# Side-chain changes in a minibinder against a phage gp6-like connector

The target is a phage gp6-like head-tail connector protein from an Alphaproteobacteria bacterium.

Target sequence: MAFGDLTTLADVKGWLQTGQAAFPATDDALLARLIAAASQYIQTWLNRRIASADYLEIRDGTGGHRLQFACFPVTAVLSLTIDGQAVPAAAAFNAAGYRFASTQLSVRGYRFNRGAQNVVIAYTAGYPTTPPEVVQACIELVSLRYRERTRIGEVSRSLGGAETVAYAQKDMSDAIKTLLQQYRLVAPIAAIQQAPAVSTTDLMIISGVL

Starting binder, 75 residues: MDFAKVLVEYPGGVSEEERREALEFVRELIKQPSEEEITELVRRKYEVLEEKPYDYIIRSRKTGNILRIEMPERN

Predicted starting complex, target first:
Amino acid sequence: MAFGDLTTLADVKGWLQTGQAAFPATDDALLARLIAAASQYIQTWLNRRIASADYLEIRDGTGGHRLQFACFPVTAVLSLTIDGQAVPAAAAFNAAGYRFASTQLSVRGYRFNRGAQNVVIAYTAGYPTTPPEVVQACIELVSLRYRERTRIGEVSRSLGGAETVAYAQKDMSDAIKTLLQQYRLVAPIAAIQQAPAVSTTDLMIISGVL
Amino acid sequence: MDFAKVLVEYPGGVSEEERREALEFVRELIKQPSEEEITELVRRKYEVLEEKPYDYIIRSRKTGNILRIEMPERN
């Protein structure tokens, strides 16, 4: 099990198994490599890591009262500093300090003063357990690539190894991509929210953003 | 320019104290003047399992836990 894998060897073997016999161990190394490759491919396509992590961001103040986190979903804010001053969590709804949601943080009684690298925020974001949809997408991508690679190997042996039969490297289906869209980190987020269009609100979903 | 964004990832979950220690170490790393000095500090504190510029998979010598520190380049 390599760091950053979205699924396990056991999950993939369970998916590939079609009879009563246990899936053999002879391809464990191949499957592990395919799991690592598919996991990296999916997270590159998502433009993010799925696993929960601690983040430290150093930002330029914008003059406003809101900050968009670079990753989501945020589950905890560990600290916020503006111009060297610690900003506490708001003790109550109307109290001074910061409050946050899964994608953004706001301050009351403070301002993100304009400046270079004068805002430091530490937070936790991501998924403690890989979402089932992401696990399944990884399992299916690995399985498709495993079956295609095995088929190609059989043809090559039959032909004496010199000829490559035409094959296509399997990519994620449109159905899988649609399933994964909710986890995608769309960058630049500012361009999506500021899309140049008169009277359009379609950027936060397929048809628009506010 | 606000490009300094550091990620510390913990597969398999680690204690809150160990997470805090790692984050404090990262705060020290961002003060270093070069990649080479960052890498030297990382190698000194942790067992390095995989190493790329500003991207380290490491093992704690004290606990055996595996972490990833990713520090995107400024600019």
């Amino acid at each position: 099990m390599a760091f950053g894998d979205l699924t396990t060897l056991a999950d993939v073997k369970g998916w590939l198994q079609t009879g009563q016999a246990a899936f053999p161990a002879t391809d464990d190394a191949l499957l592990a490599r395919l799991i690592a490759a598919a996991s990296q491919y999916i997270q590159t396509w998502l433009n993010r890591r799925i696993a929960s992590a601690d983040y430290l961001e150093i930002r330029d103040g914008t003059g406003g009262h809101r900050l968009q986190f670079a990753c989501f979903p945020v589950t905890a804010v560990l600290s916020l500093t503006i111009d060297g001053q610690a900003v506490p969590a708001a003790a109550a709804f109307n109290a001074a300090g910061y409050r946050f949601a899964s994608t953004q943080l706001s301050v009351r009684g403070y301002r993100f003063n304009r400046g270079a690298q004068n805002v430091v925020i530490a937070y936790t974001a991501g998924y403690p357990t890989t979402p089932p949809e992401v696990v399944q997408a990884c399992i299916e991508l690995v399985s498709l690539r495993y079956r295609e690679r095995t088929r190609i190997g059989e043809v090559s042996r039959s032909l004496g190894g010199a000829e490559t039969v035409a094959y296509a490297q399997k990519d994620m289906s449109d159905a899988i991509k649609t399933l994964l869209q909710q986890y995608r980190l769309v960058a630049p987020i500012a361009a999506i929210q500021q899309a140049p269009a008169v009277s359009t609100t379609d950027l936060m979903i397929i048809s628009g953003v506010l | 320019m606000d490009f300094a964004k550091v990620l510390v990832e913990y597969p398999g979950g680690v204690s809150e104290e160990e997470r805090r220690e790692a984050l404090e170490f990262v705060r020290e790393l961002i003060k270093q003047p070069s990649e080479e000095e960052i890498t030297e500090l990382v190698r000194r504190k942790y067992e390095v399992l995989e190493e790329k510029p500003y991207d380290y998979i490491i093992r704690s010598r004290k606990t055996g836990n595996i972490l990833r520190i990713e520090m995107p380049e400024r600019n």

The site centres on the target strand from A53 to R59, with loop residues F3, R49 and A70 nearby. The binder's first strand pairs with it through backbone hydrogen bonds. All structures and outcomes here come from a prediction model, and nothing was measured.

Each step modifies the baseline, meaning the best design so far.

## Step 1: A4I

Binder A4, in the first strand, forms a backbone hydrogen bond with target I58. Once A4I is introduced, the design is predicted to bind more tightly.

The hydrogen bond stays while the pose shifts, bringing binder F3 against target E57, R59 and A70, though binder K5 and I66 give up some packing. Isoleucine favors strand geometry and may help seat this edge. A4I is carried forward.

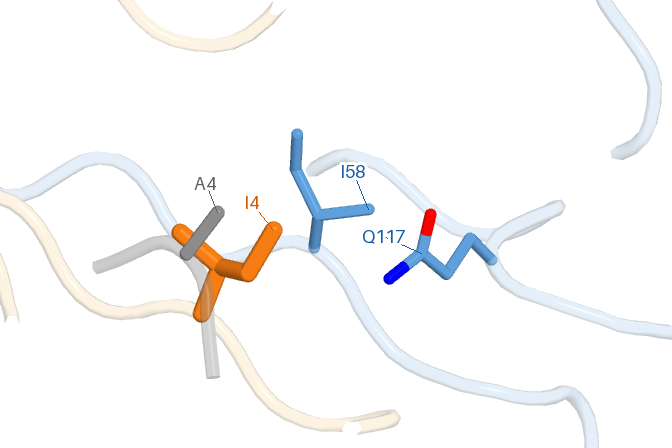
A4I beside target I58 and Q117, with the old side chain gray, the new one orange and target residues blue. Here and below, any dashes link polar atoms that lie close in one sampled model; only those that persist from model to model count as bonds in the text.

## Step 2: R19T

Binder R19, in the first helix, makes a salt bridge with target D54 and a hydrogen bond to target T124. What R19T does to predicted binding is weaken it severely.

The model no longer places the binder reliably, so new contacts cannot be read. Short, branched threonine may lack the reach needed here, and it suits helices poorly. R19 stays.

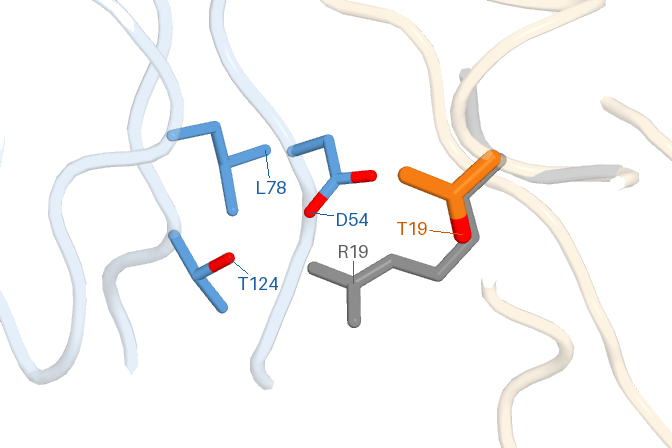
R19T laid onto the earlier pose, near target D54, L78 and T124.

## Step 3: R68D

Binder R68, in the fourth strand, rests against target F3, close to the like charge of target R49. According to the prediction, R68D makes the binder worse at holding the target.

Aspartate finds no lasting contact. Binder E70 gains a salt bridge to target R49, while binder E9 stops packing there. Losing the long chain against target F3 probably costs more than relieving the repulsion saves. R68 stays.

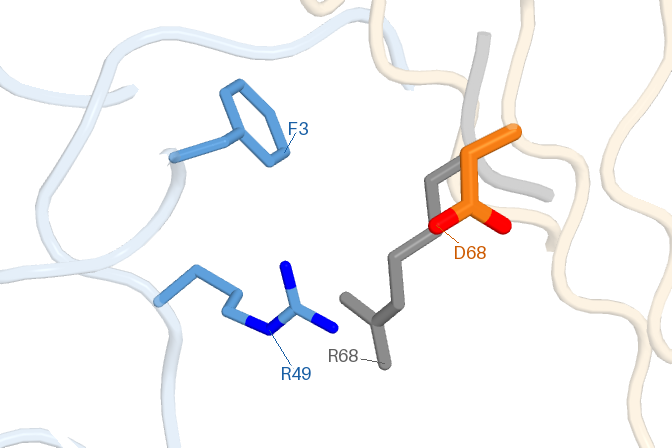
R68D with target F3 and R49.

## Step 4: L7R

Binder L7, in the first strand, lies against target A53 and Y55. With L7R in place, the modelled binding is tighter.

Arginine keeps both contacts, reaches target R49 despite their shared charge, and hydrogen bonds to target Y55 and the A51 backbone. Binder E70 replaces E9 as the salt bridge partner of R49, and binder I66 regains target F3. A longer, flexible chain seems to fit this surface better. L7R joins the baseline.

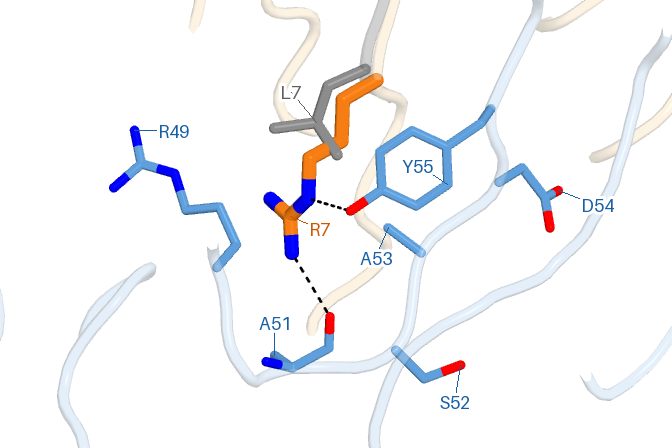
L7R among target R49, A51, A53 and Y55.

## Step 5: F3M and P11Q

At opposite ends of the first strand, binder F3 touches target R59 and A70, and binder P11 touches target F3. What this pair does to computed binding is strengthen it.

M3 and Q11 keep the same partners, while binder Y10 and I30 lose some packing. The contacts do not explain the gain, and neither change can be credited alone. Both are kept.

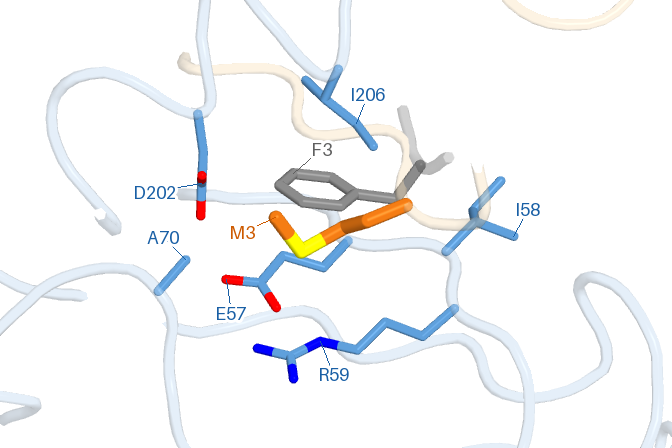
Binder F3M near target E57, R59 and A70.

## Step 6: R7W and R68A

Binder R7 contacts target R49, A51, A53 and Y55, while binder R68 leans on target F3. The model says these changes together loosen the binder's hold.

W7 touches R49 and Y55 but lacks the A53 contact and arginine's hydrogen bonds. A68 still meets target F3, and the R49 salt bridge passes from binder E70 back to E9. Either the rigid ring or the shortened chain could be responsible. Neither is kept.

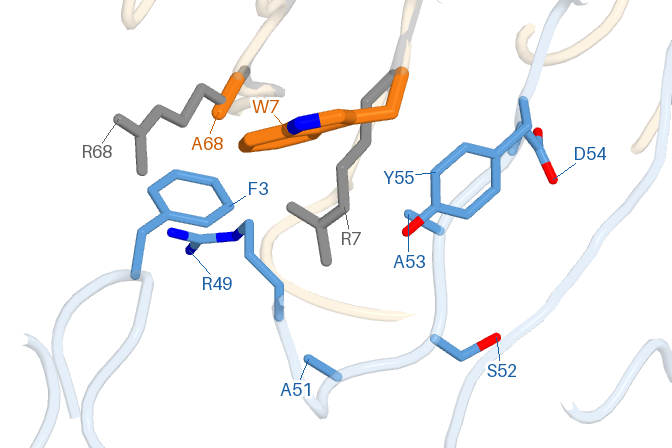
R7W and R68A with target F3, R49, A53 and Y55.

## Step 7: R7M

Binder R7 combines hydrogen bonds with packing against target R49, A53 and Y55. Once R7M is introduced, the binder is predicted to be neither tighter nor weaker.

Methionine preserves that packing without the hydrogen bonds, and binder E9 picks up target A53. This suggests that reach and flexibility matter more here than polarity. The baseline keeps R7.

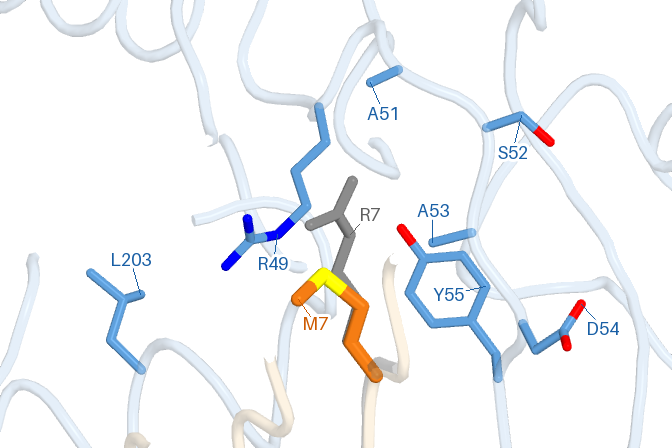
R7M beside target R49, A53 and Y55.

## Step 8: M3Y

Binder M3 sits against target R59 and A70. What M3Y does to expected binding is leave it about as is.

Tyrosine retains R59 and loses A70, so this end of the strand appears to accept different large side chains. M3 remains.

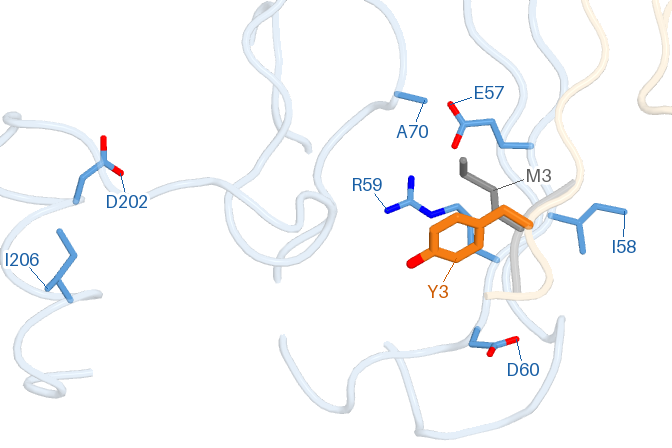
M3Y near target R59, D60 and A70.

## Step 9: Y10H

Binder Y10, in the first strand, only grazes target F3 and D54. According to the prediction, Y10H makes the binder no better or worse at holding the target.

Histidine brushes the same residues just as lightly, so probably little is at stake. Y10 stays.

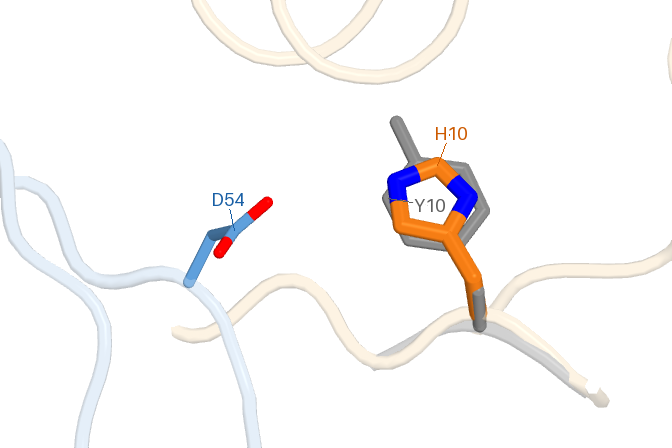
Y10H beside target D54.

## Step 10: M1L and Q11M

Binder M1, in the terminal loop, has no stable target contact, and binder Q11 touches target F3. With both changes made, predicted binding is about the same.

L1 skims target D60, M11 keeps target F3, and binder I30 regains target L56. Extra hydrophobicity seems to offer little here, and neither change is kept.

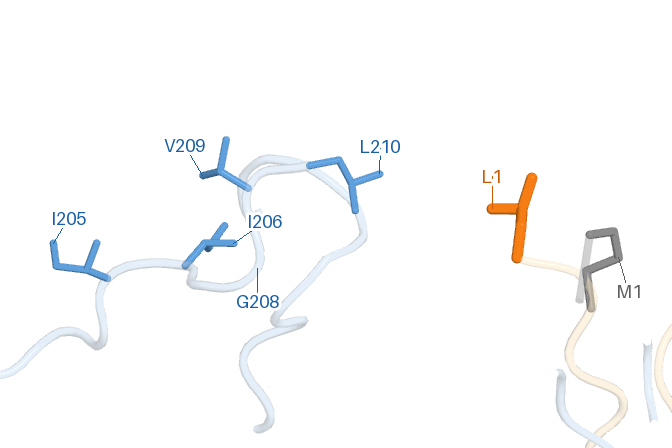
M1L near target I205, I206, V209 and L210.

## Step 11: E73D

Binder E73 lies in a loop with no persistent target contact. E73D leaves computed binding essentially where it is.

Aspartate also stays clear. The modelled pairing shifts, with binder M3 replacing I4 opposite target I58 and binder K5 bonding to the target L56 backbone, for no evident reason. The baseline is unchanged.

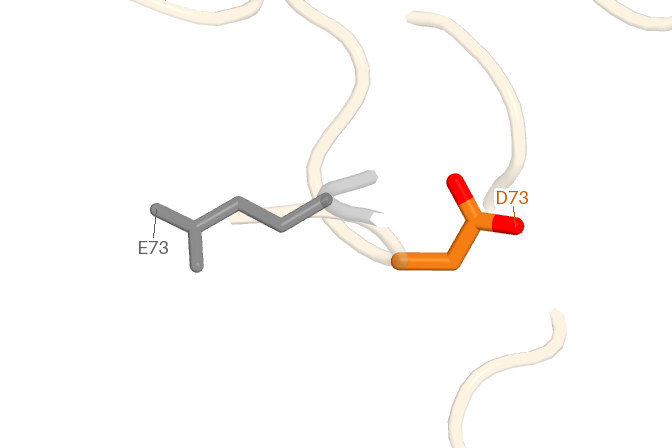
E73D with the old binder laid onto the new pose and no target residue close enough to draw.

## Step 12: R19E

This change reverses the charge of binder R19, the partner of target D54 and T124. By the prediction, the binder holds the target about equally well.

Glutamate packs against target D54 and L78 despite sharing the charge of D54, and binder Y10 gains a hydrogen bond to D54. The salt bridge thus looks dispensable. Set beside R19T, this suggests that a long, helix-friendly chain is what counts. R19 is retained.

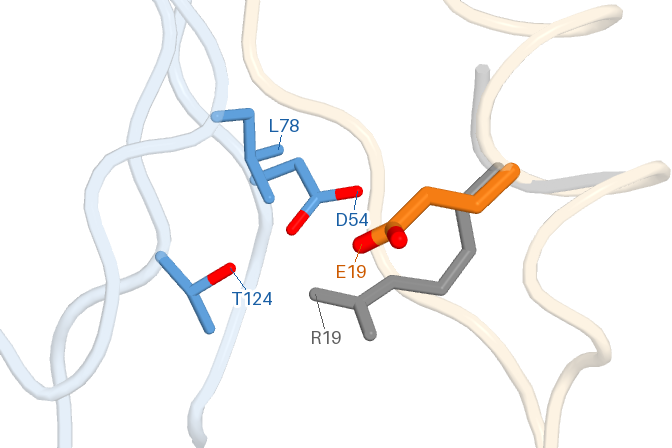
R19E with target D54, L78 and T124.

## Step 13: V6Y and E73M

Binder V6 pairs with the backbone of target L56, while binder E73 sits off the interface. Once both are changed, the modelled grip is neither tighter nor weaker.

Y6 keeps the backbone bond and adds packing against L56, and M73 finds no partner. Binder I4 and K5 lose packing with target I58 and E57, perhaps cancelling any gain. Neither change is kept.

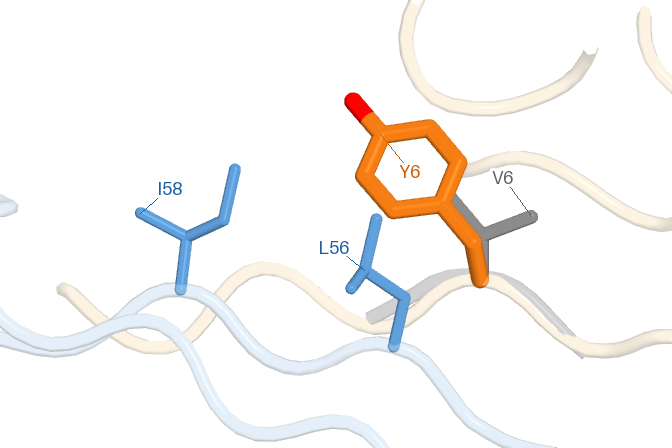
V6Y beside target L56 and I58.

## Step 14: K5E

Binder K5, in the first strand, lies across target Y55, E57 and C71. What K5E does to predicted binding is very little.

Glutamate still touches Y55 and the like-charged E57, and binder I30 gains target L56. Charge appears unimportant at this position. K5 stays.

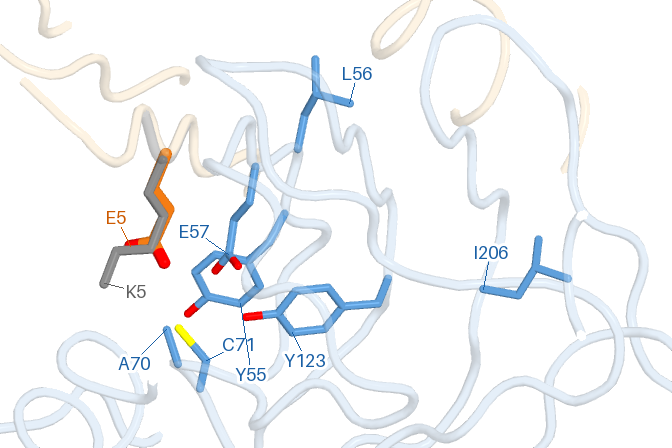
K5E with target Y55, E57 and C71.

## Step 15: E9F and R68M

Binder E9 and R68 both contact target F3. According to the model, replacing them together makes the binder worse at holding the target.

Both new residues keep that contact, and F9 spreads onto target R49, A51 and A53, while binder R7 loses its hydrogen bond to A51. The ring may crowd R7, but its effect cannot be separated from that of R68M. The baseline stands.

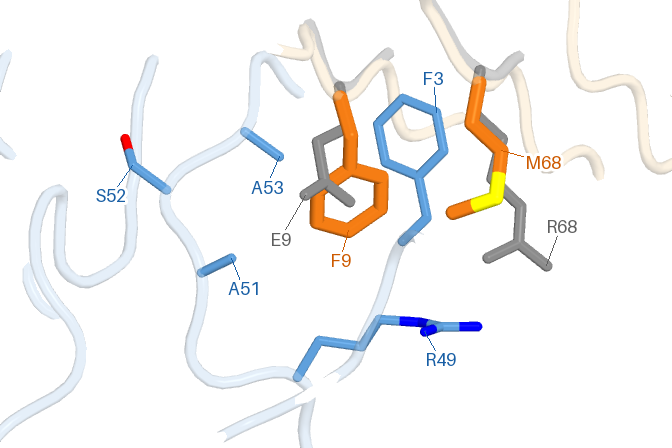
E9F and R68M with target F3, R49, A51 and A53.

## Step 16: K5I

Here a branched hydrophobic residue replaces binder K5, which touches target Y55, E57 and C71. With K5I introduced, expected binding is about the same.

Isoleucine meets target Y55 and A70, while binder M3 loses A70 and I4 stops packing against target I58. This looks like an even trade, and K5 remains.

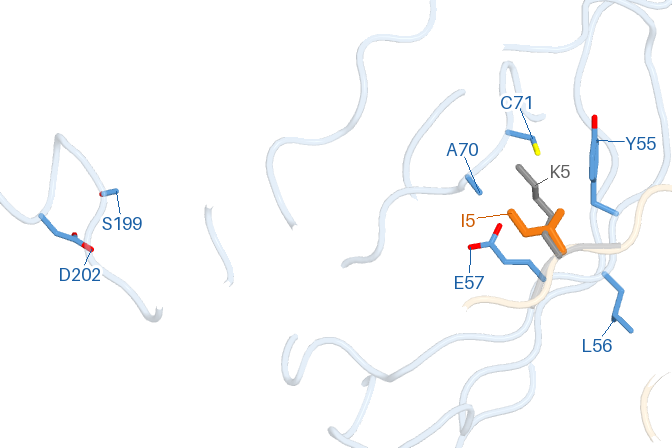
K5I near target Y55, E57, A70 and C71.

## What this target wants

The best design carries F3M, A4I, L7R and P11Q. It is predicted to bind far better than the start, with a confidently modelled interface.

Final sequence: MDMIKVRVEYQGGVSEEERREALEFVRELIKQPSEEEITELVRRKYEVLEEKPYDYIIRSRKTGNILRIEMPERN

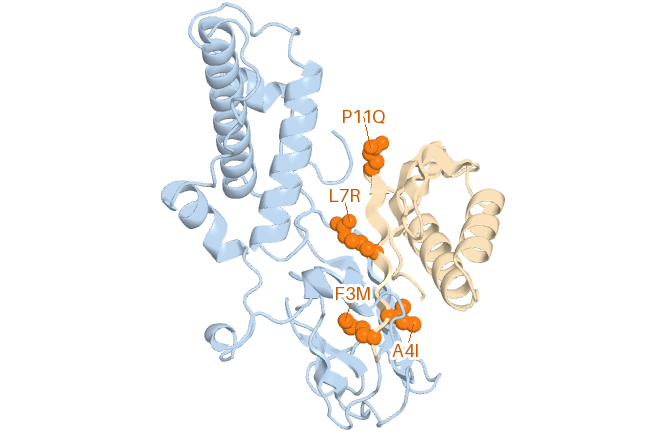
The final complex, with the target pale blue, the binder pale orange and side chains that differ from the start as orange spheres.

The predictions favor a binder strand whose positions 4, 6 and 8 pair with the backbones of target I58, L56 and D54. They prefer isoleucine to alanine at binder position 4, and a long, flexible arginine or methionine at 7 to span target R49, A53 and Y55. Methionine at 3 and glutamine at 11 are favored as a pair. Binder position 19 appears to need a long, helix-friendly chain of either charge near target D54, while positions 5, 10 and 73 tolerate the changes tried.

Binder positions 9, 11, 57, 66 and 68 gather around target F3. Arginine is the safest choice at 68, since every variant replacing it fares worse, although only aspartate is tested alone. The predictions argue most strongly against threonine at 19, and also against aspartate at 68 and the combinations R7W with R68A and E9F with R68M.